The target is a secreted protein from Actinomycetes, possibly a single domain of it.

Target sequence: MFGRRIKAAMFSTALATVLAGTLAAPSAQAAPSAAAAECGVRAHDGRLWCGNHADAPTRYRPVHESDVNGLLKSSFSYFTCWSPGGLHGGGNTTWYRTVPDWSVDGTEGYVPADWVFTPSWFDADPSKYGLRRC

Starting binder sequence: SKKERKRLKKKAQNQLNRLVKDFGAEHKKRVAALAAAGLSAAEIDEALADPVEKYKKGFLAIKKKMKALSQ

A model of the two together, with the target as the first chain:
Amino acid sequence: MFGRRIKAAMFSTALATVLAGTLAAPSAQAAPSAAAAECGVRAHDGRLWCGNHADAPTRYRPVHESDVNGLLKSSFSYFTCWSPGGLHGGGNTTWYRTVPDWSVDGTEGYVPADWVFTPSWFDADPSKYGLRRC
Amino acid sequence: SKKERKRLKKKAQNQLNRLVKDFGAEHKKRVAALAAAGLSAAEIDEALADPVEKYKKGFLAIKKKMKALSQ
Repeated sequence: MFGRRIKAAMFSTALATVLAGTLAAPSAQAAPSAAAAECGVRAHDGRLWCGNHADAPTRYRPVHESDVNGLLKSSFSYFTCWSPGGLHGGGNTTWYRTVPDWSVDGTEGYVPADWVFTPSWFDADPSKYGLRRC
Repeated sequence: SKKERKRLKKKAQNQLNRLVKDFGAEHKKRVAALAAAGLSAAEIDEALADPVEKYKKGFLAIKKKMKALSQ
């Protein structure tokens, strides 16, 4: 019969204190570095604005066998649409179309998703998140 | 001649394709290794600045050649 006197008094005071401490502790979602740039579709233009590896190459078609037609100079770009294409080093077949900064002949080009800082769930179905298919 | 310019443009295109292929394969490996070692994105950019600059200069040189051959 010895444990009953302990639970009643201590639990009342502890619970009241704990409720006041809803430490919506900083959601620590600062984990993506503060340098993590925007990556998402902007509603006003329907384009994906996202970071990319510096100097990502673009190609005429969404396959590695296609000729290179350009280069992104910046590490943050917009992408007008997406297309299925060849398997690339990111393990998916998603390619993004963009206007390259250094264009061979002024044509738009395709960059494989493994050069773009899109999360894998975006690459899996970009249309679900607002980026039209080319 | 028109045929000679076309041949030189194709040669330059092949050089560009090769440059991009060689750089891309190595660059992705370097980025992955540095990230696994705990470097931040800024530290990785700094560590790889020289090979990236060499690549960009090579790309620009070939692009300028192809543009000149198109005139």

None of these binders has been made or assayed; all structures and binding effects are predictions.

The first design applies K21D and M66L to the starting binder, and the pair is predicted to boost binding. On helix 1, K21 has no lasting partner, whereas D21 forms a salt bridge with the target's R59. On helix 2, L66 rests against target V104 as the methionine did. Binder K28 also gains a salt bridge with target D114. Placing an acid near the arginine is the likelier source of the gain, though the swaps are not tested separately. This becomes the working design.

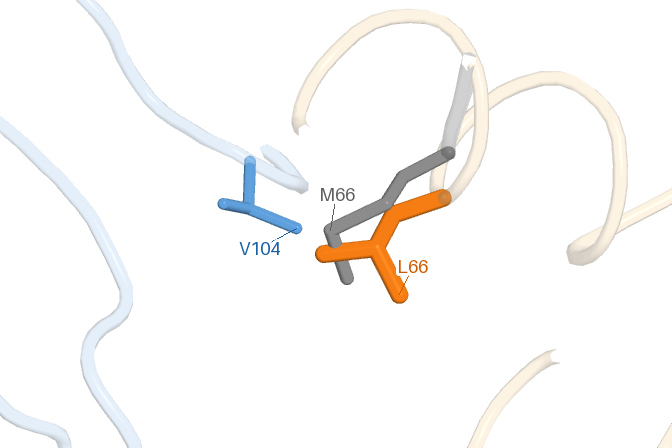
M66L beside target V104, with the old side chain in gray, the new one in orange and the target in blue. In every panel, a dashed line is a polar contact in that particular model; some don't hold up in repeat predictions, and the text doesn't count them.

K56G, on helix 2, is computed to be favorable. The lysine lies against the target's D55 and W102, but also brings its positive charge close to target K73. Glycine only grazes W102, while binder Y55 gains contact with target D55 and binder K63 with target V104. Relief of charge repulsion or crowding may let the helix settle more comfortably. The swap is kept.

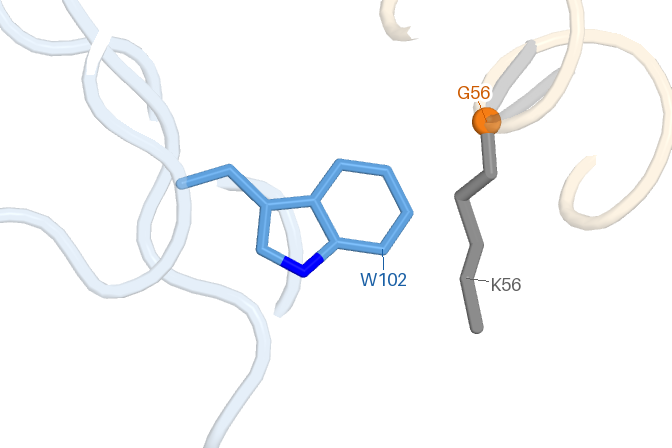
K56G near target W102, with the old binder superimposed on the new pose.

Combining L39H with K63Q leaves predicted binding about the same. Position 39, in the binder's loop, engages the target with neither side chain. K63 leans on target S103 and V104, whereas Q63 hydrogen bonds to the S103 backbone. The binder moves, bringing its F23 against target W115 and its H27 against target H53 and W115. These added contacts yield no clear advantage, and neither swap is carried forward.

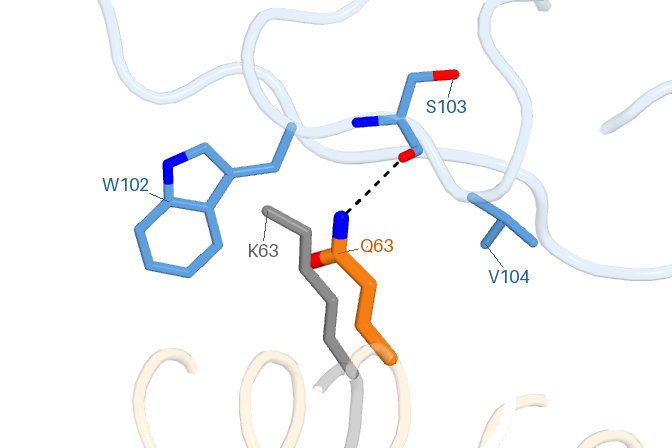
K63Q with target W102, S103 and V104.

A37Q is computed to be roughly neutral. Neither alanine nor glutamine at this helix 1 position keeps contact with the target, which fits the lack of effect. The working design retains A37.

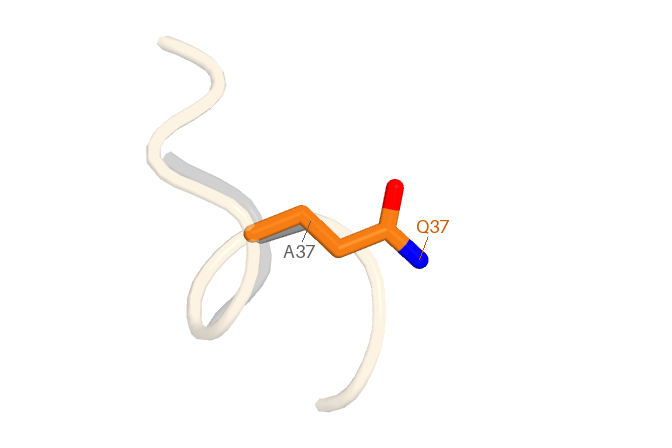
A37Q, with no target residue near enough to show.

The next design pairs N14Q with G56K and is predicted to diminish binding. Binder position 14 stays out of the interface. The restored lysine packs against target W102 and forms a salt bridge with target D55, in an altered pose. Although that bridge looks attractive, the result agrees with the earlier preference for glycine, suggesting that fitting a lysine here costs more than it returns. Both swaps are dropped.

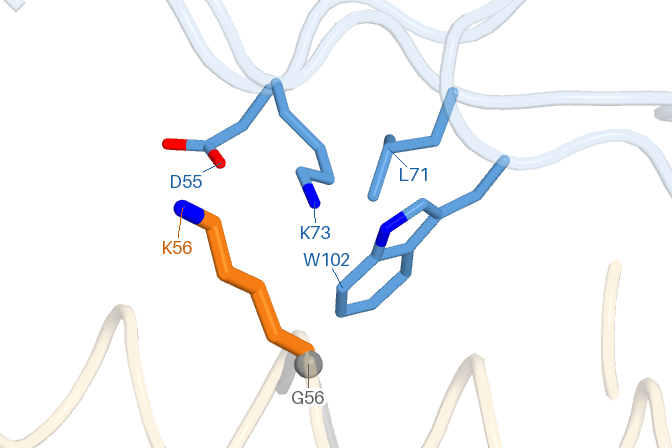
G56K among target D55, L71, K73 and W102.

V20E together with D21N is computed to be strongly unfavorable. Binder V20 sits on a nonpolar patch formed by the target's P57 and V68. Glutamate occupies the same patch, where its charge probably loses water without finding a partner. Next door, N21 reduces the salt bridge with target R59 to a hydrogen bond, and the binder changes position. Either swap could account for much of the loss, and the working design takes neither.

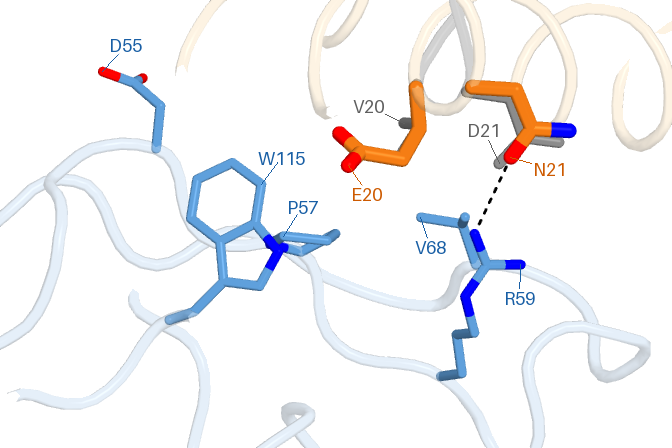
V20E and D21N with target D55, P57, R59, V68 and W115.

A design carrying V20L and K28R is predicted to diminish binding. Leucine keeps contact with target V68 but trades P57 for L71. K28 has a salt bridge with target D114 and lies along target W115; arginine holds neither, despite having the same charge. As the binder repositions, its F23 reaches target D55, while its Y55 leaves target D55 and L71. The cost cannot be assigned to one swap, and the pair is set aside.

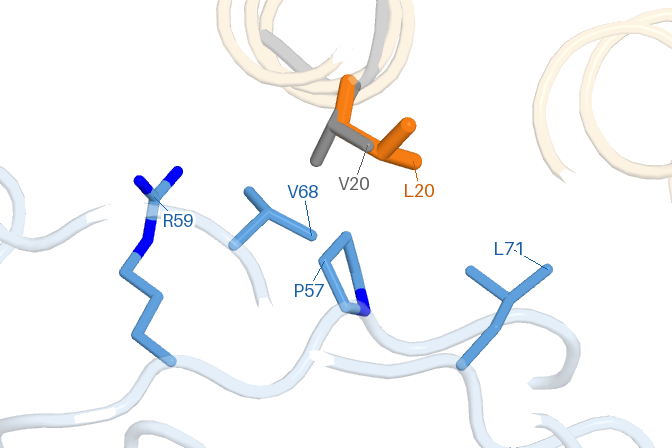
V20L with target P57, R59, V68 and L71.

With N17K and G38Q, predicted binding is sharply diminished. Binder N17 hydrogen bonds to the target's D67 and to the backbone of V68, whereas G38 is a loop residue with no stable target contact. The variant cannot be placed reliably on the target, so its contacts are unknown. Losing the asparagine is the likely cause: a long, flexible lysine may suit a nearby acid in charge, yet cannot reproduce the bonding geometry of a short amide. The working design is unchanged.

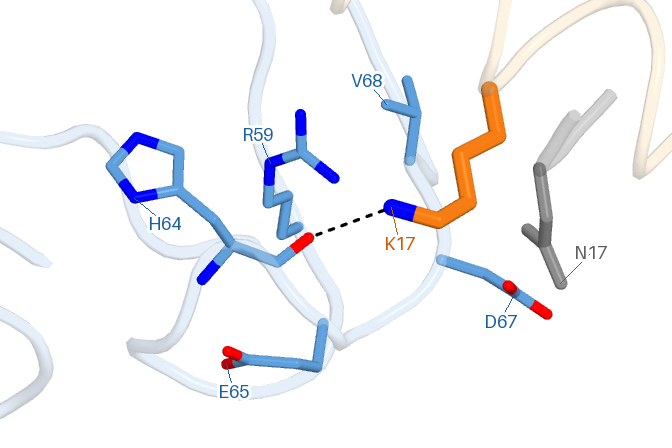
N17K with target R59, H64, E65, D67 and V68.

Q13Y plus N17A is computed to be highly unfavorable. The binder's Q13 and N17 lie a helical turn apart, and both touch target D67 and hydrogen bond to the backbone of target V68. Alanine has no side-chain group for such bonds, and tyrosine is much bulkier than glutamine. Again no trustworthy pose emerges, and the swaps are discarded. Both designs that replace N17 fare badly, which suggests an anchoring role, although neither changes it alone.

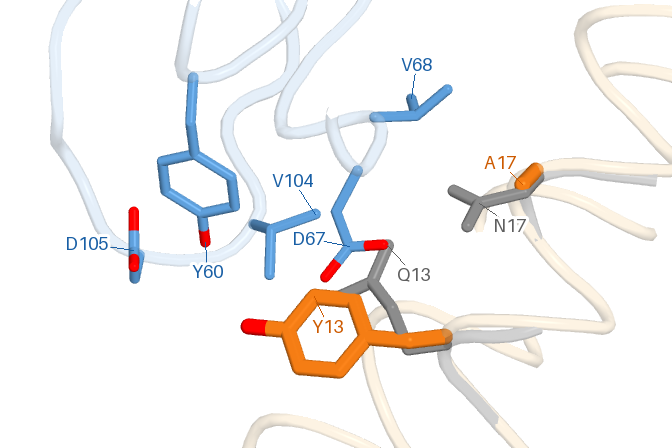
Q13Y and N17A, overlaid on the earlier design's pose, with target Y60, D67, V68, V104 and D105.

Predicted binding hardly changes with A37L and F59Y. Binder position 37 again has no partner. F59 nestles against the target's G70, L71 and W102, and tyrosine preserves that packing while adding hydrogen bonds to the backbones of G70 and W102. Those bonds may only repay the cost of taking the hydroxyl out of water. The working design keeps A37 and F59.

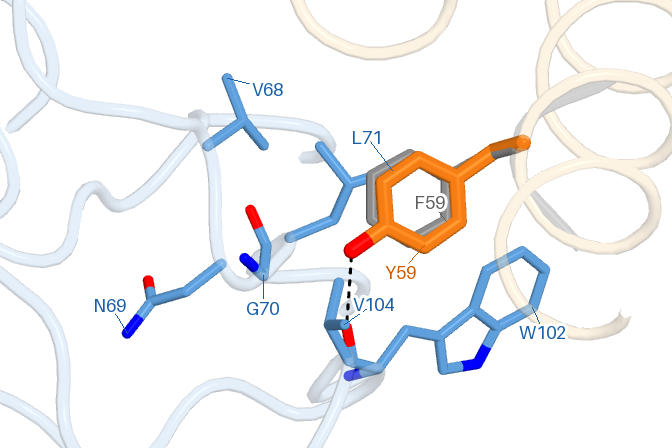
F59Y with target V68, N69, G70, L71, W102 and V104.

On its own, L66F is computed to be unfavorable. In the working design, L66 only brushes target V104. Phenylalanine makes fuller contact, but binder K63 loses its hold on the same valine. The ring may be displacing a useful neighbor, and leucine stays.

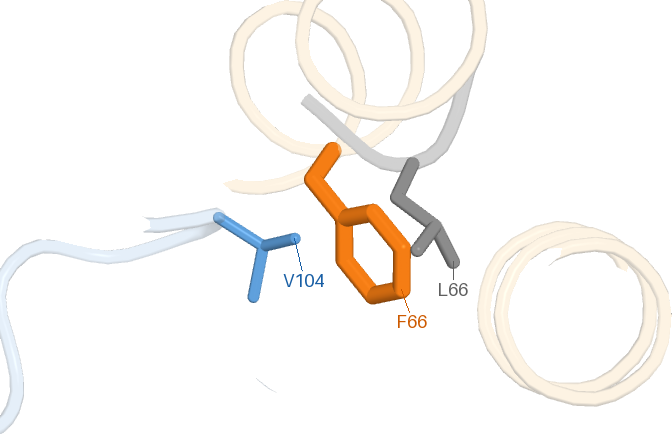
L66F next to target V104.

L16R and L66K together are predicted to diminish binding greatly. Binder L16 rests on target V68, and L66 lies at the edge of target V104. The variant has no dependable pose from which to read new contacts. Putting long, charged side chains beside these valines plausibly spoils a nonpolar part of the interface, though each swap's share is unknown. Neither is retained.

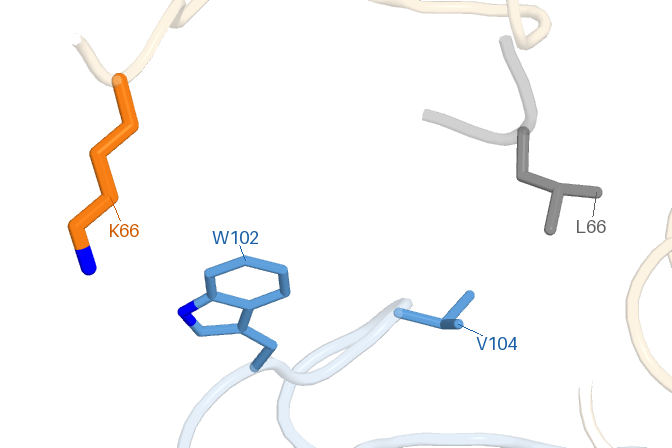
L66K near target W102 and V104, with the variant overlaid on the earlier design's pose.

The single swap L16I is computed to be unfavorable. Where leucine packs against target V68, isoleucine only skims V68 and V104, and the binder sits differently. The two side chains are the same size, but isoleucine branches closer to the backbone and may not reach the surface as well in this arrangement. L16 remains.

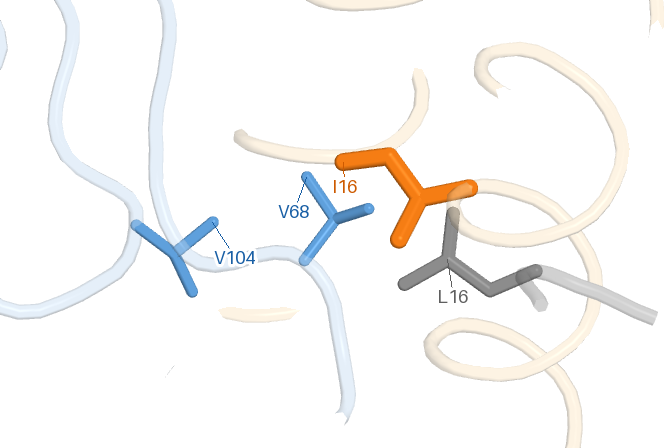
L16I with target V68 and V104.

Introducing K10R and Y55V is predicted to boost binding. Binder K10 has no regular partner, whereas R10 forms a salt bridge with target D67, the acid already engaged by the binder's Q13 and N17. On helix 2, the smaller V55 keeps the tyrosine's contact with target D55 but gives up L71. Binder F23 also gains packing against target D55, and binder F59 against target V104. The new bridge and the reduced bulk may both contribute, and both swaps enter the working design.

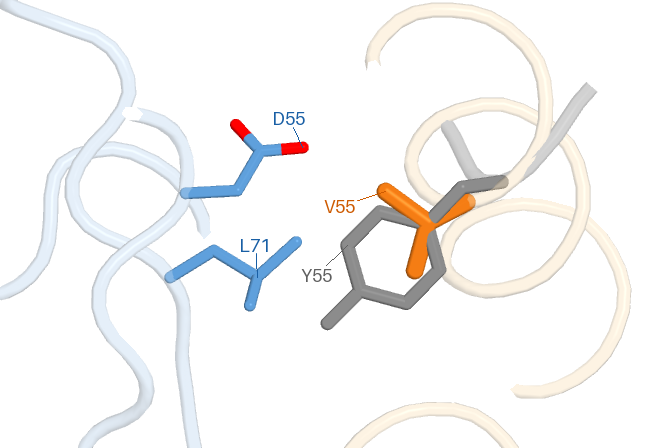
Binder swap Y55V beside target D55 and L71.

V20L, this time with F23H, is computed to be favorable. Valine covers the target's P57 and V68, while leucine spans V68, G70 and L71. F23 lies against target D55 and W115; histidine leaves W115 but stays on D55 and adds a hydrogen bond to it. The pose adjusts, so that binder N17 packs against target V68 and binder H27 against target A54 and D55. In exchange, binder L16 leaves target V68, and binder K28 loses its bonds to target D114. Since V20L also appears in an unfavorable design, its value may depend on the surrounding residues, or H23 may supply the gain. Both swaps are carried forward.

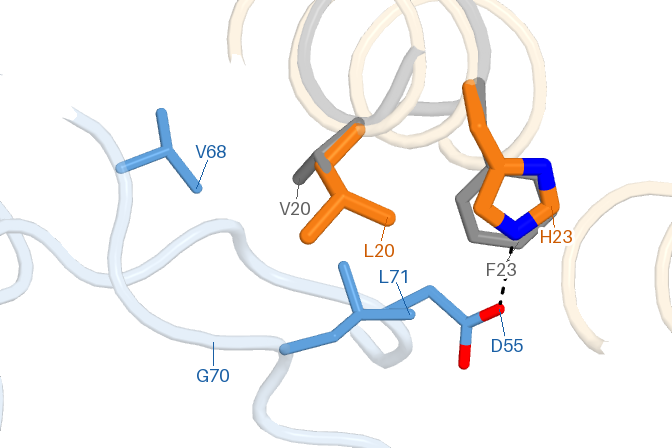
V20L and F23H with target D55, V68, G70 and L71, the old binder superimposed on the new pose.

The combination of D21W and H27K is predicted to diminish binding severely. Tryptophan spreads over the target's P57, R59, H64 and W115, but forfeits the aspartate's salt bridge with R59. K27 loses the histidine's contact with target A54 and forms a salt bridge with target D55, while binder K28 regains its bonds to target D114. So much added contact makes the size of the loss hard to explain. One reading is that an acid facing R59 matters more than broad packing there. The working design keeps D21 and H27.

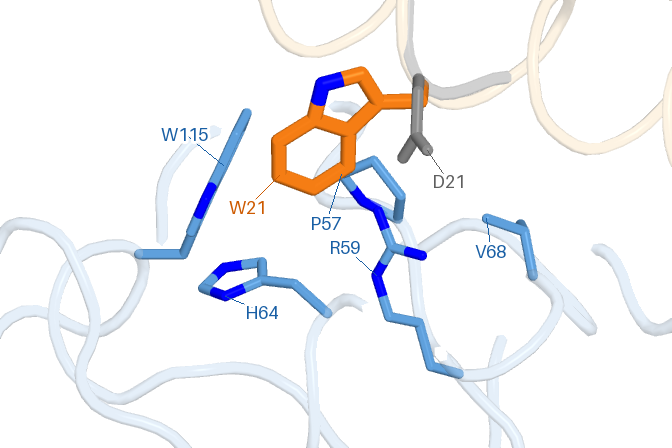
D21W with target P57, R59, H64, V68 and W115.

L16V has essentially no effect on computed binding. Binder L16 now rests on target V104, and valine makes only glancing contact with V68 and V104. Valine branches as isoleucine does, so the milder result here may mean that position 16 matters less once the pose has changed and L20 covers target V68. The swap is not adopted.

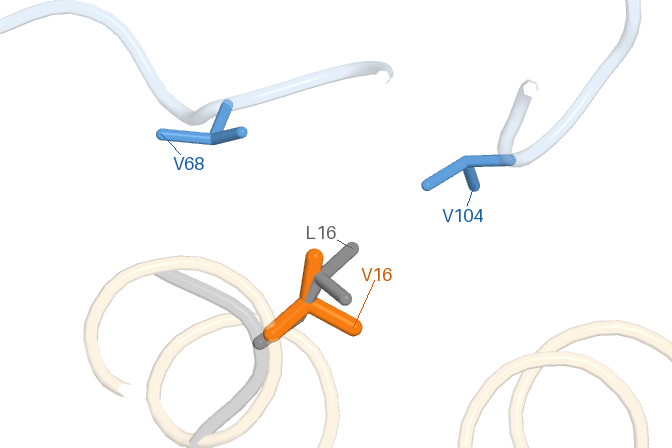
L16V with target V68 and V104.

The best design overall is the working design reached with V20L and F23H. It carries K10R, V20L, K21D, F23H, Y55V, K56G and M66L, has a confidently modelled interface, and is predicted to bind far better than the starting binder.

Final binder sequence: SKKERKRLKRKAQNQLNRLLDDHGAEHKKRVAALAAAGLSAAEIDEALADPVEKVGKGFLAIKKKLKALSQ

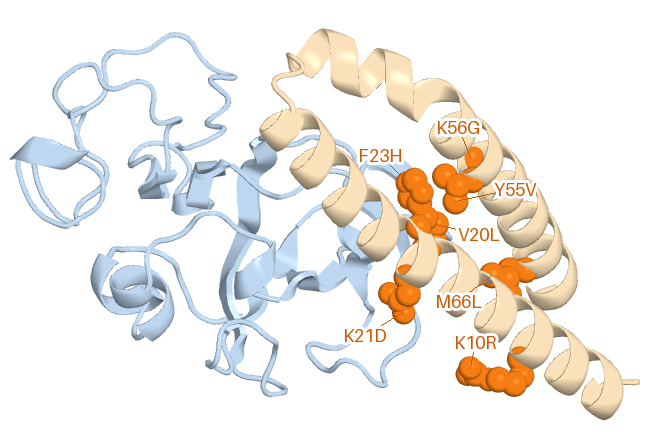
The whole final complex, with the target in pale blue, the binder in pale orange and side chains that differ from the start as orange spheres.

Against this target, the predictions favor a helix 1 that sets well-matched polar groups around a nonpolar center. The amides of binder Q13 and N17 engage target D67 and the V68 backbone, flanked by salt bridges from binder R10 to target D67 and from binder D21 to target R59. Position 20 suits an aliphatic side chain over target V68, with leucine doing well alongside H23. Farther along, binder H23 and H27 meet target D55, and binder K28 lies against target H53 and W115. Most of these preferences are inferred from paired swaps.

On helix 2, the predictions favor phenylalanine or tyrosine at 59 against target W102, glycine over lysine at 56, and valine at 55 when accompanied by R10. Position 63 appears to accept lysine or glutamine beside target S103, and leucine is preferred to phenylalanine at 66. The changes to avoid are replacing the amides at 13 and 17, removing the acid at 21, and introducing charge at 16, 20 or 66, which face the target's valines. Extra contacts alone are a poor guide, since several designs gain them with no improvement in predicted binding.